# Refining a minibinder against riboflavin synthase

The binder covers a largely hydrophobic surface of bacterial riboflavin synthase, formed by the enzyme's N-terminus, a leucine-rich loop and a helix near its C-terminus. The binder itself has 65 residues and three helices. All structures here are computed models, and all outcomes are predictions rather than measurements.

Target sequence: MFTGIIEGIGTVRKIVRRRTSHRLTIRSPFSLARVKLGESIAVNGVCLTVVARRQRSFDVDVALESLRVTTLGELGQGSPVNLERALRLHDRLGGHLVLGHVDAFGTLTKIKKYSKGPRSPTEGPSRLWRSKGPRSLIEGQEWQITFPPRLKKYILTKGSIALDGVSLTVNAIKGSHFSIYLIPYTLKCTTLKGKKPKDRLNIEVDILGKYVERWRAKSG

Starting binder: DYEAHRRFIDFIAERLREMGVDLTEEEKEEVAEELRDDFDNVDDEELLERIFEAIERKQRAKEAR

Modelled complex:
């Protein structure tokens, strides 16, 4: 299990194709001294088992099915990846519950960038400038992302969603798109800063939303 | 350890509250105690399923009142 709080950006160092899997060697920006073989690390939100470990690199085997149904099949040497170590119950809990089981990938279709408004929140009385953007009063980006229709019931306005393993809040839903708002810190600390329109993103819907939806369907 | 287990239940409960599912402090404690051994003995997916089933039972009991 994970929280969708990215611990660092890794780099794919090597890909070895095998009959039923690819082996990826990934450079970690943090020490792996406390990571054991057989533990999981989320790579762009995909739960993968560590099969070899060094101080600053690790190997994972990626099944062919996972390469086909996630953005992991698009990775090459030098590709940046979001990394998160498996949740330990003694750790501080942030974000939301993320299994590392990607539900689908979506396509980033639009980025709208916001600099600070004509005035900072502390400089002027007018709220009109801030009300024309997202409700955010800060610099950032609004993204529009497609999703498969089968996920619609699990995507809730103000609910949680994971994109490439990053825990985010759904800002709005319109048709086959949802929007998110990214603050500069999230862009800086994740691979999301390098994404462009037409790029794909791994989507994991909130597992608790699946449980609540299942429960309501039974009682309905 | 019970404190870690309870923090995990609290984390889940906060996310569920955002979805309109509210748990009392007593209900959270009951779930944590009911699943005390499961935290160490089942994998993450099975643990979540058991946590949700316990929560579902609490919610059904409320609706029946």
């Amino acid at each position: 299990m994970f929280t969708g709080i990215i611990e660092g950006i890794g780099t794919v160092r090597k890909i070895v194709r095998r009959r039923t899997s690819h082996r990826l060697t990934i450079r970690s920006p943090f020490s792996l001294a406390r990571v054991k073989l057989g533990e999981s690390i989320a790579v762009n939100g995909v739960c993968l088992t560590v099969v070899a470990r060094r101080q600053r690199s690790f190997d994972v085997d990626v099944a062919l099915e996972s390469l086909r149904v996630t953005t992991l099949g698009e990775l090459g040497q030098g590709s940046p990846v979001n990394l998160e170590r498996a949740l330990r119950l003694h750790d501080r809990l942030g974000g939301h519950l993320v299994l590392g089981h990607v539900d689908a990938f979506g396509t980033l279709t639009k980025i709208k960038k916001y600099s600070k408004g004509p005035r900072s929140p502390t400089e002027g009385p007018s709220r009109l400038w801030r009300s024309k953007g997202p409700r955010s009063l800060i610099e950032g980006q609004e993204w529009q992302i497609t999703f498969p229709p089968r996920l619609k019931k699990y995507i809730l306005t103000k609910g949680s969603i994971a994109l490439d393993g990053v825990s985010l809040t759904v800002n709005a839903i319109k048709g086959s798109h949802f929007s998110i708002y990214l603050i500069p810190y999230t862009l800086k600390c994740t691979t999301l800063k390098g994404k462009k329109p037409k790029d794909r993103l791994n989507i994991e819907v909130d597992i608790l939303g699946k449980y609540v939806e299942r429960w309501r369907a039974k009682s309905g | 350890d019970y404190e870690a287990h309870r923090r995990f239940i609290d984390f889940i409960a906060e996310r569920l509250r955002e979805m309109g599912v509210d748990l009392t402090e007593e209900e959270k404690e009951e779930v944590a105690e009911e699943l005390r051994d499961d935290f160490d003995n089942v994998d993450d997916e099975e643990l979540l399923e058991r946590i949700f089933e316990a929560i579902e039972r609490k919610q059904r009991a409320k609706e029946a009142r």

Each round edits the working design, the best so far, and is judged against it. Edited residues belong to the binder, and the partners they touch belong to the target.

## Round 1

The edit is glutamate in place of Arg15, a first-helix residue lying against the target's His96 and Leu208. For binding, it is predicted to be neutral, and arginine stays.

Glutamate keeps the Leu208 contact, loses His96 and approaches the similarly charged Asp206. Tolerance of this reversal suggests that the positive charge contributes little.

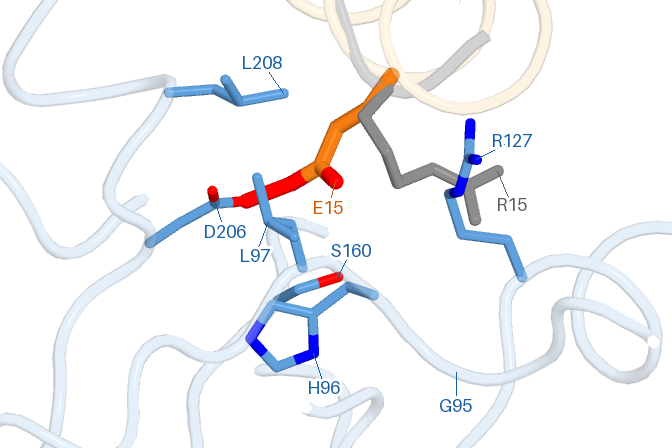
Glutamate in place of Arg15 near His96, Asp206 and Leu208, with the old side chain gray, the new one orange and target residues blue. In every panel, a dashed line is a polar contact in that particular model; a bond that most other predictions lack is treated as absent in the text.

## Round 2

Tyrosine goes in place of Phe52, which reaches from the third helix to Tyr211, Val212 and Trp215. The predicted change in binding is a decrease, so phenylalanine stays.

Tyrosine touches Tyr211 and hydrogen-bonds to its backbone, but loses Val212 and Trp215. Accommodating the hydroxyl probably costs more in hydrophobic packing than the bond repays.

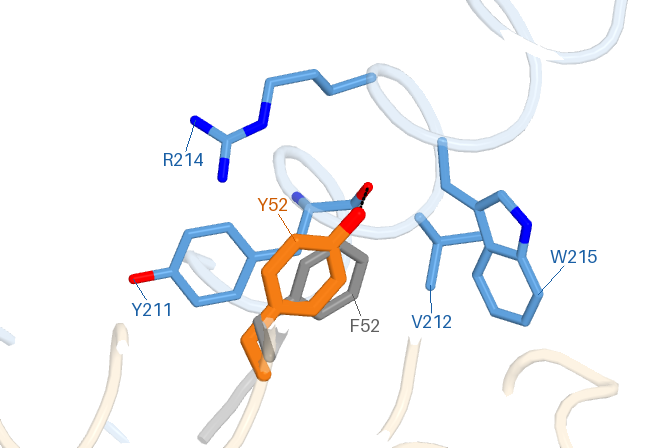
Tyrosine in place of Phe52, with target Tyr211, Val212 and Trp215.

## Round 3

Tyrosine goes in place of Met19, a loop residue that touches Asp206, Leu208 and Gly209 and makes a backbone hydrogen bond to Arg216. The modelled effect is a probable improvement, and the edit joins the working design.

Tyrosine keeps those contacts, adds Leu156 and Val212, and hydrogen-bonds to Asp206. Its ring likely fills the site better while its hydroxyl finds a polar partner.

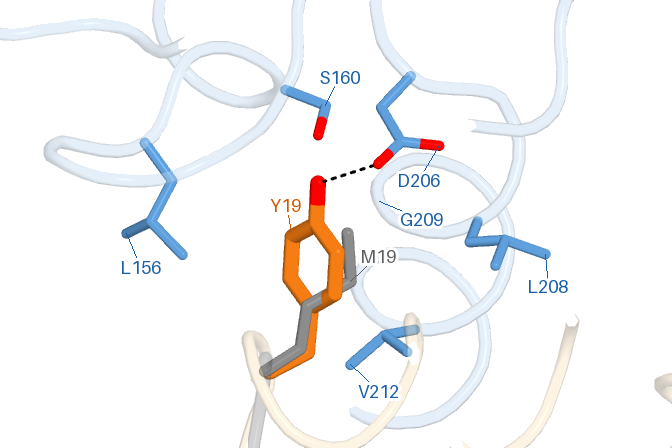
Tyrosine in place of Met19, with target Leu156, Asp206 and Val212.

## Round 4

Next comes valine in place of Gln59, which rests on Trp215 from the third helix. According to the structural model, binding is essentially unaffected, and glutamine remains.

Valine only grazes Trp215, while the binder's Ile55 now meets that ring, perhaps compensating.

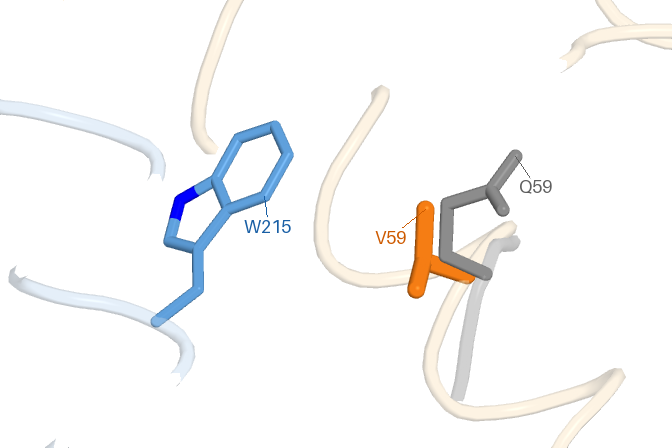
Valine in place of Gln59, with target Trp215.

## Round 5

The first helix receives leucine in place of Arg7, which skims Leu89, His90 and Leu93, and isoleucine in place of Leu16, which contacts Leu208. If both are introduced, the predicted verdict is no real change. Neither is kept.

Leu7 merely brushes Leu93, while Ile16 holds Leu208 and adds Val212. Position 16 seems to accept a similar aliphatic side chain.

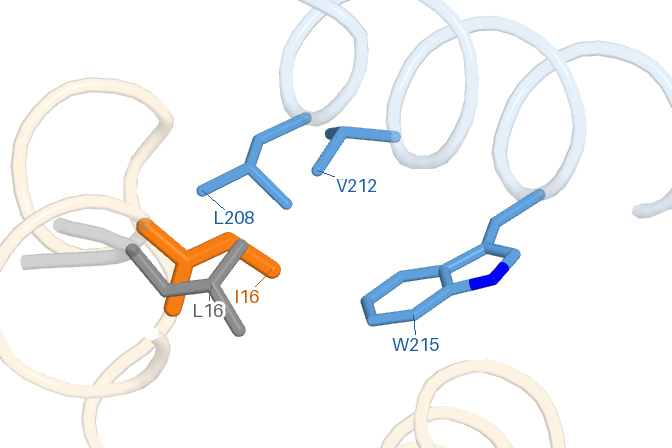
Isoleucine in place of Leu16, with target Leu208, Val212 and Trp215.

## Round 6

This round puts tyrosine in place of Arg15, phenylalanine in place of Leu16 and leucine in place of Phe52. Arg15 and Leu16 share Leu208, while Phe52 spans Tyr211, Val212 and Trp215. The variant's computed verdict is a greatly impaired binder, and it is dropped.

Tyr15 hydrogen-bonds to Asp206, and Phe16 reaches Val212 and Trp215, which Leu52 gives up. Backbone-mediated bonds to the target's Met1 and Arg216 disappear. Redistributing bulk may unseat the binder, though no single edit can be blamed.

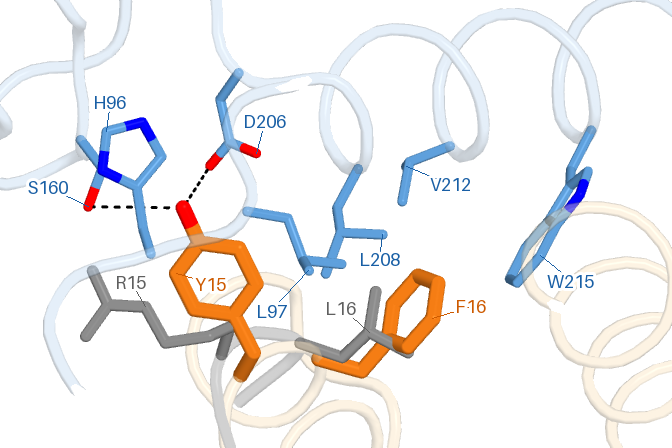
Tyrosine in place of Arg15 and phenylalanine in place of Leu16, with target Asp206, Leu208 and Trp215.

## Round 7

Tyrosines go in place of both Arg15, beside Leu208, and Phe52, on the target's C-terminal helix. The pair is predicted to be strongly detrimental to binding and is discarded.

Tyr15 touches Leu208 and Val212, while Tyr52 meets Tyr211 and Arg214 and bonds to Trp215's backbone. The binder's Phe11 loses the target's Gly94, Gly95 and His96, which may explain why the pair fares worse than Tyr52 did alone.

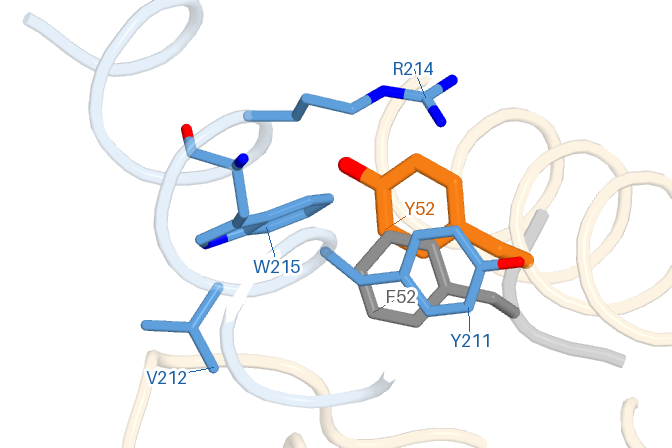
Tyrosine in place of Phe52, with target Tyr211, Arg214 and Trp215.

## Round 8

The edits are threonine in place of Ile12, which touches Leu208; valine in place of Glu18, a loop residue near Asp206; and arginine in place of Glu56, which touches Trp215 and forms a salt bridge with Lys218. The predicted change in binding is an increase, and all three are carried forward.

Thr12 retains Leu208, and Arg56 retains Trp215 without the salt bridge. Val18 settles against Lys158 and Gly159. Replacing repulsion between acids with packing is a plausible benefit, but it is not tested alone.

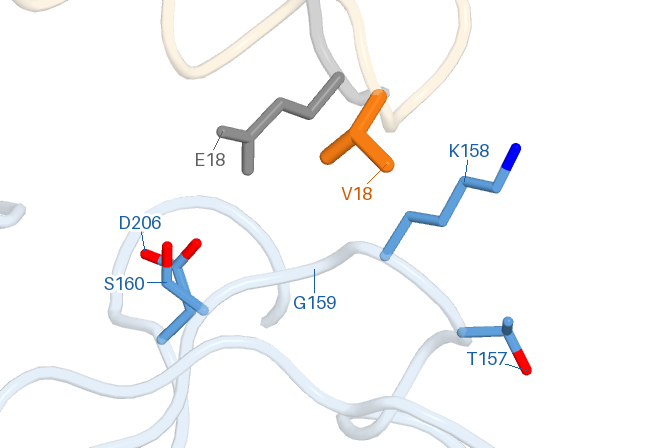
Valine in place of Glu18, with target Lys158, Gly159 and Asp206.

## Round 9

The third helix receives glutamine in place of Leu48, nestled among Leu97, Ile207 and Tyr211, and phenylalanine in place of Arg60, which grazes Ser219. The modelled effect is a probable large impairment, so neither is kept.

Gln48 trades Ile207 for Met1, and Phe60 finds no lasting partner. A polar amide in hydrophobic surroundings is a likely cost, although the phenylalanine may contribute.

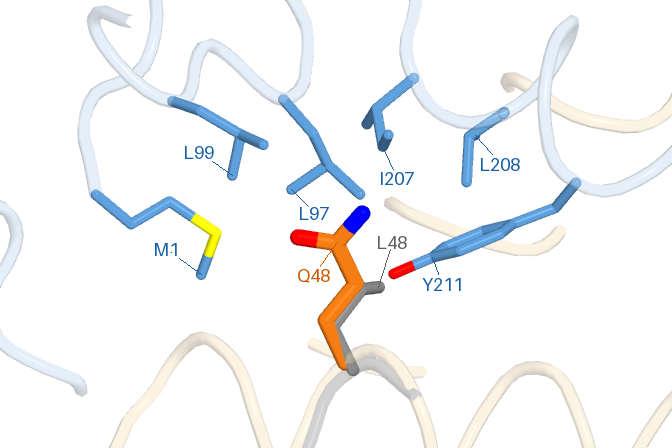
Glutamine in place of Leu48, with target Leu97, Ile207 and Tyr211.

## Round 10

Aspartate goes in place of Glu63, near the end of the third helix and without stable target contact. According to the model, binding stays about the same, and glutamate remains.

Aspartate finds no partner either, as expected for a conservative edit outside the interface.

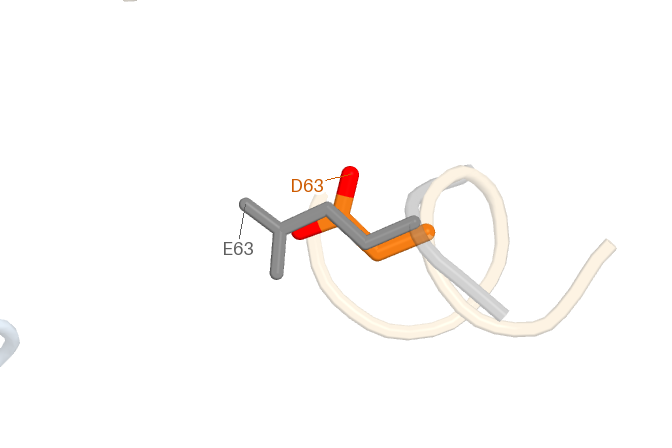
Aspartate in place of Glu63, with no target residue near enough to draw.

## Round 11

Glutamine goes in place of Arg15, which now hydrogen-bonds to the backbone of Gly95. With this edit, the predicted verdict is little or no change, so arginine stays.

Glutamine bonds to Leu97's backbone instead and touches His96 and Leu208, apparently an even exchange.

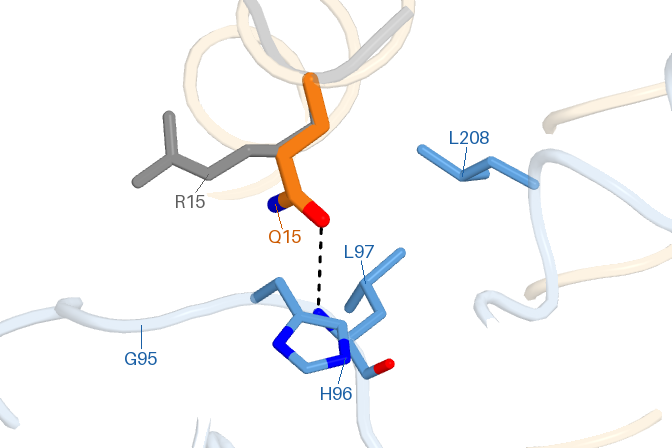
Glutamine in place of Arg15, with target Gly95, His96 and Leu97.

## Round 12

The edits are tyrosine in place of Arg15, bonded to Gly95; asparagine in place of Asp44, against Met1 and Leu89; and aspartate in place of Arg56, on Trp215. This variant is computed to be a much weaker binder and is set aside.

Each new residue keeps those partners, but the binder's Val18 loses Lys158 and Gly159. Every variant with Tyr15 fares badly, hinting that the ring disturbs neighbouring contacts, though it never appears alone.

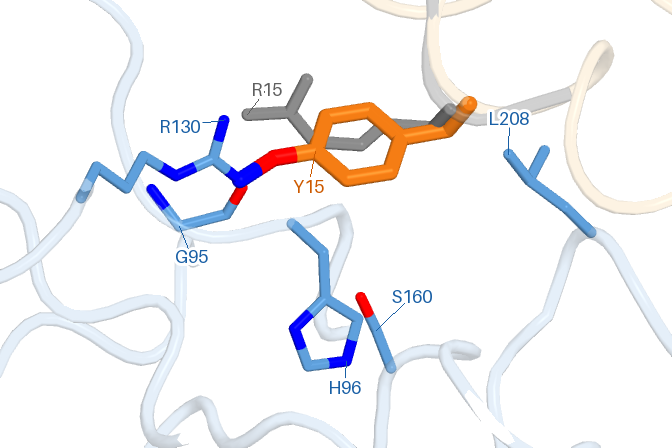
Tyrosine in place of Arg15, with target Gly95, His96 and Leu208.

## Round 13

Isoleucine goes in place of the loop's Val21, and valine in place of Arg56. Both old residues touch Trp215. For binding, the pair is predicted to be beneficial, and it enters the working design.

Ile21 only skims Val212 and Trp215, while Val56 stays on Trp215. A compact nonpolar group may suit that ring, but the contacts neither explain the gain clearly nor separate the edits.

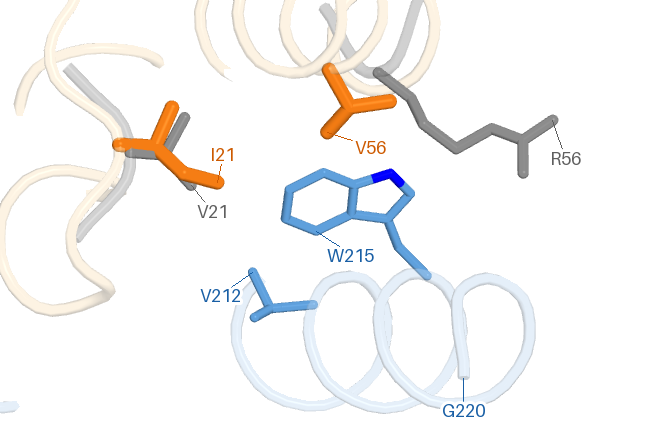
Valine in place of Arg56 and isoleucine in place of Val21, with target Val212 and Trp215.

## Round 14

Arginine goes in place of Leu16, which leans on Leu208. The predicted change in binding is a large decrease, and leucine stays.

Arginine still touches Leu208, hydrogen-bonds to Ser160 and forms a salt bridge with Asp206. However, the binder's Thr12 loses Leu208, and hydrogen bonds to the target's His90 and Arg216 vanish. Fitting a long, charged side chain into a hydrophobic site probably costs more than its new bonds return.

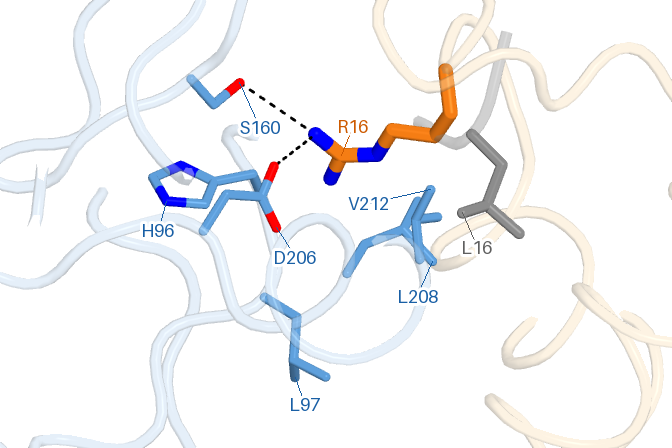
Arginine in place of Leu16, with target Ser160, Asp206 and Leu208.

## Round 15

Valine goes in place of Gln59, now scarcely reaching Trp215, and glutamate in place of Arg60, which hydrogen-bonds to Ser219. The prediction is a probable wash, and neither is adopted.

Both new residues contact Trp215, and Glu60 bonds to it rather than Ser219. Extra contact at this edge seems to add little.

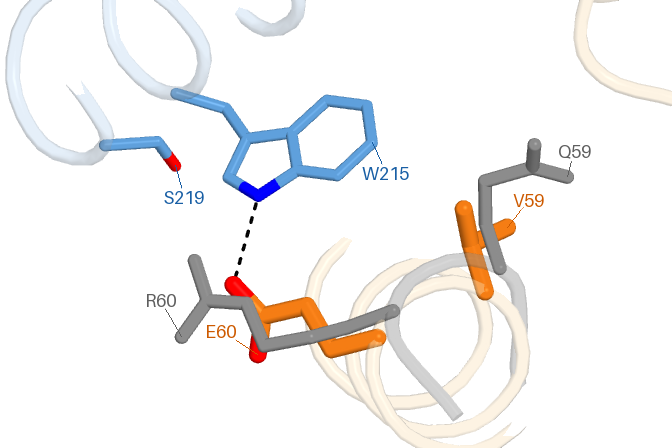
Glutamate in place of Arg60 and valine in place of Gln59, with target Trp215 and Ser219.

## Round 16

The edits are leucine in place of Ala4, against His90; glutamine in place of Arg15, which meets Gly95 and Leu208; and arginine in place of Val56, on Trp215. According to the structural model, they decrease binding, so the working design stands.

Leu4 adds Leu89, Gln15 bonds to Leu97's backbone, and Arg56 approaches the positively charged Lys218. Since Gln15 alone was neutral earlier, that repulsion or the bulk of Leu4 may be responsible.

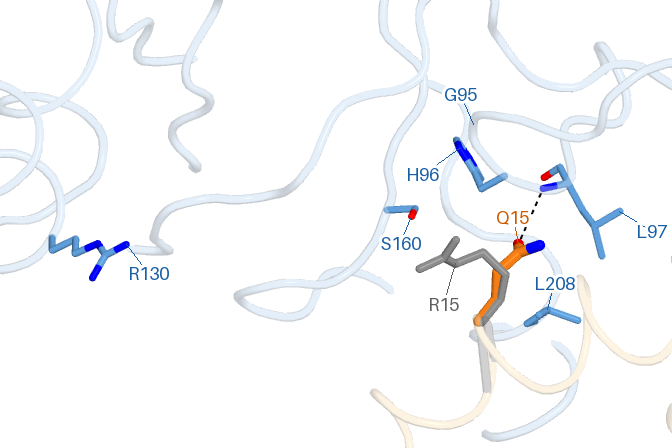
Glutamine in place of Arg15, with target His96, Leu97 and Leu208.

## What the target wants

The best design overall comes from round 13: DYEAHRRFIDFTAERLRVYGIDLTEEEKEEVAEELRDDFDNVDDEELLERIFEAIVRKQRAKEAR

It differs from the start by Thr12, Val18, Tyr19, Ile21 and Val56. Its interface is confidently modelled, and its predicted binding is far better than the starting binder's.

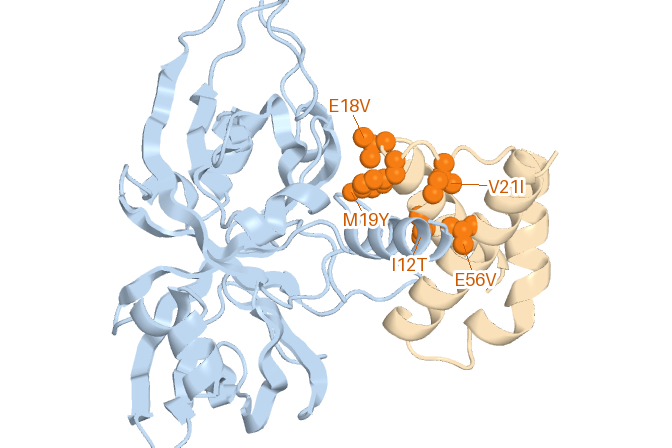
The final complex, with the target pale blue, the binder pale orange and side chains that differ from the start as orange spheres.

The predictions favor an aromatic and aliphatic core. The binder's Phe8 and Phe11, never edited, cover the target loop from Leu89 to Leu97. Against the target helix, the preferred binder residues are an aliphatic side chain at 16, phenylalanine at 52, probably leucine at 48, and tyrosine at 19, the only gain traced to a single edit. Small nonpolar residues at 18 and 56 accompany further gains. Position 15 accepts flexible polar side chains, while 59 and 63 tolerate the edits tried.

The predictions argue against arginine at 16 and tyrosine at 52, and less certainly against tyrosine at 15, a polar residue at 48, and like charges facing the target's Asp206 or Lys218. They favor a new hydrogen bond when it comes with preserved or extended hydrophobic packing.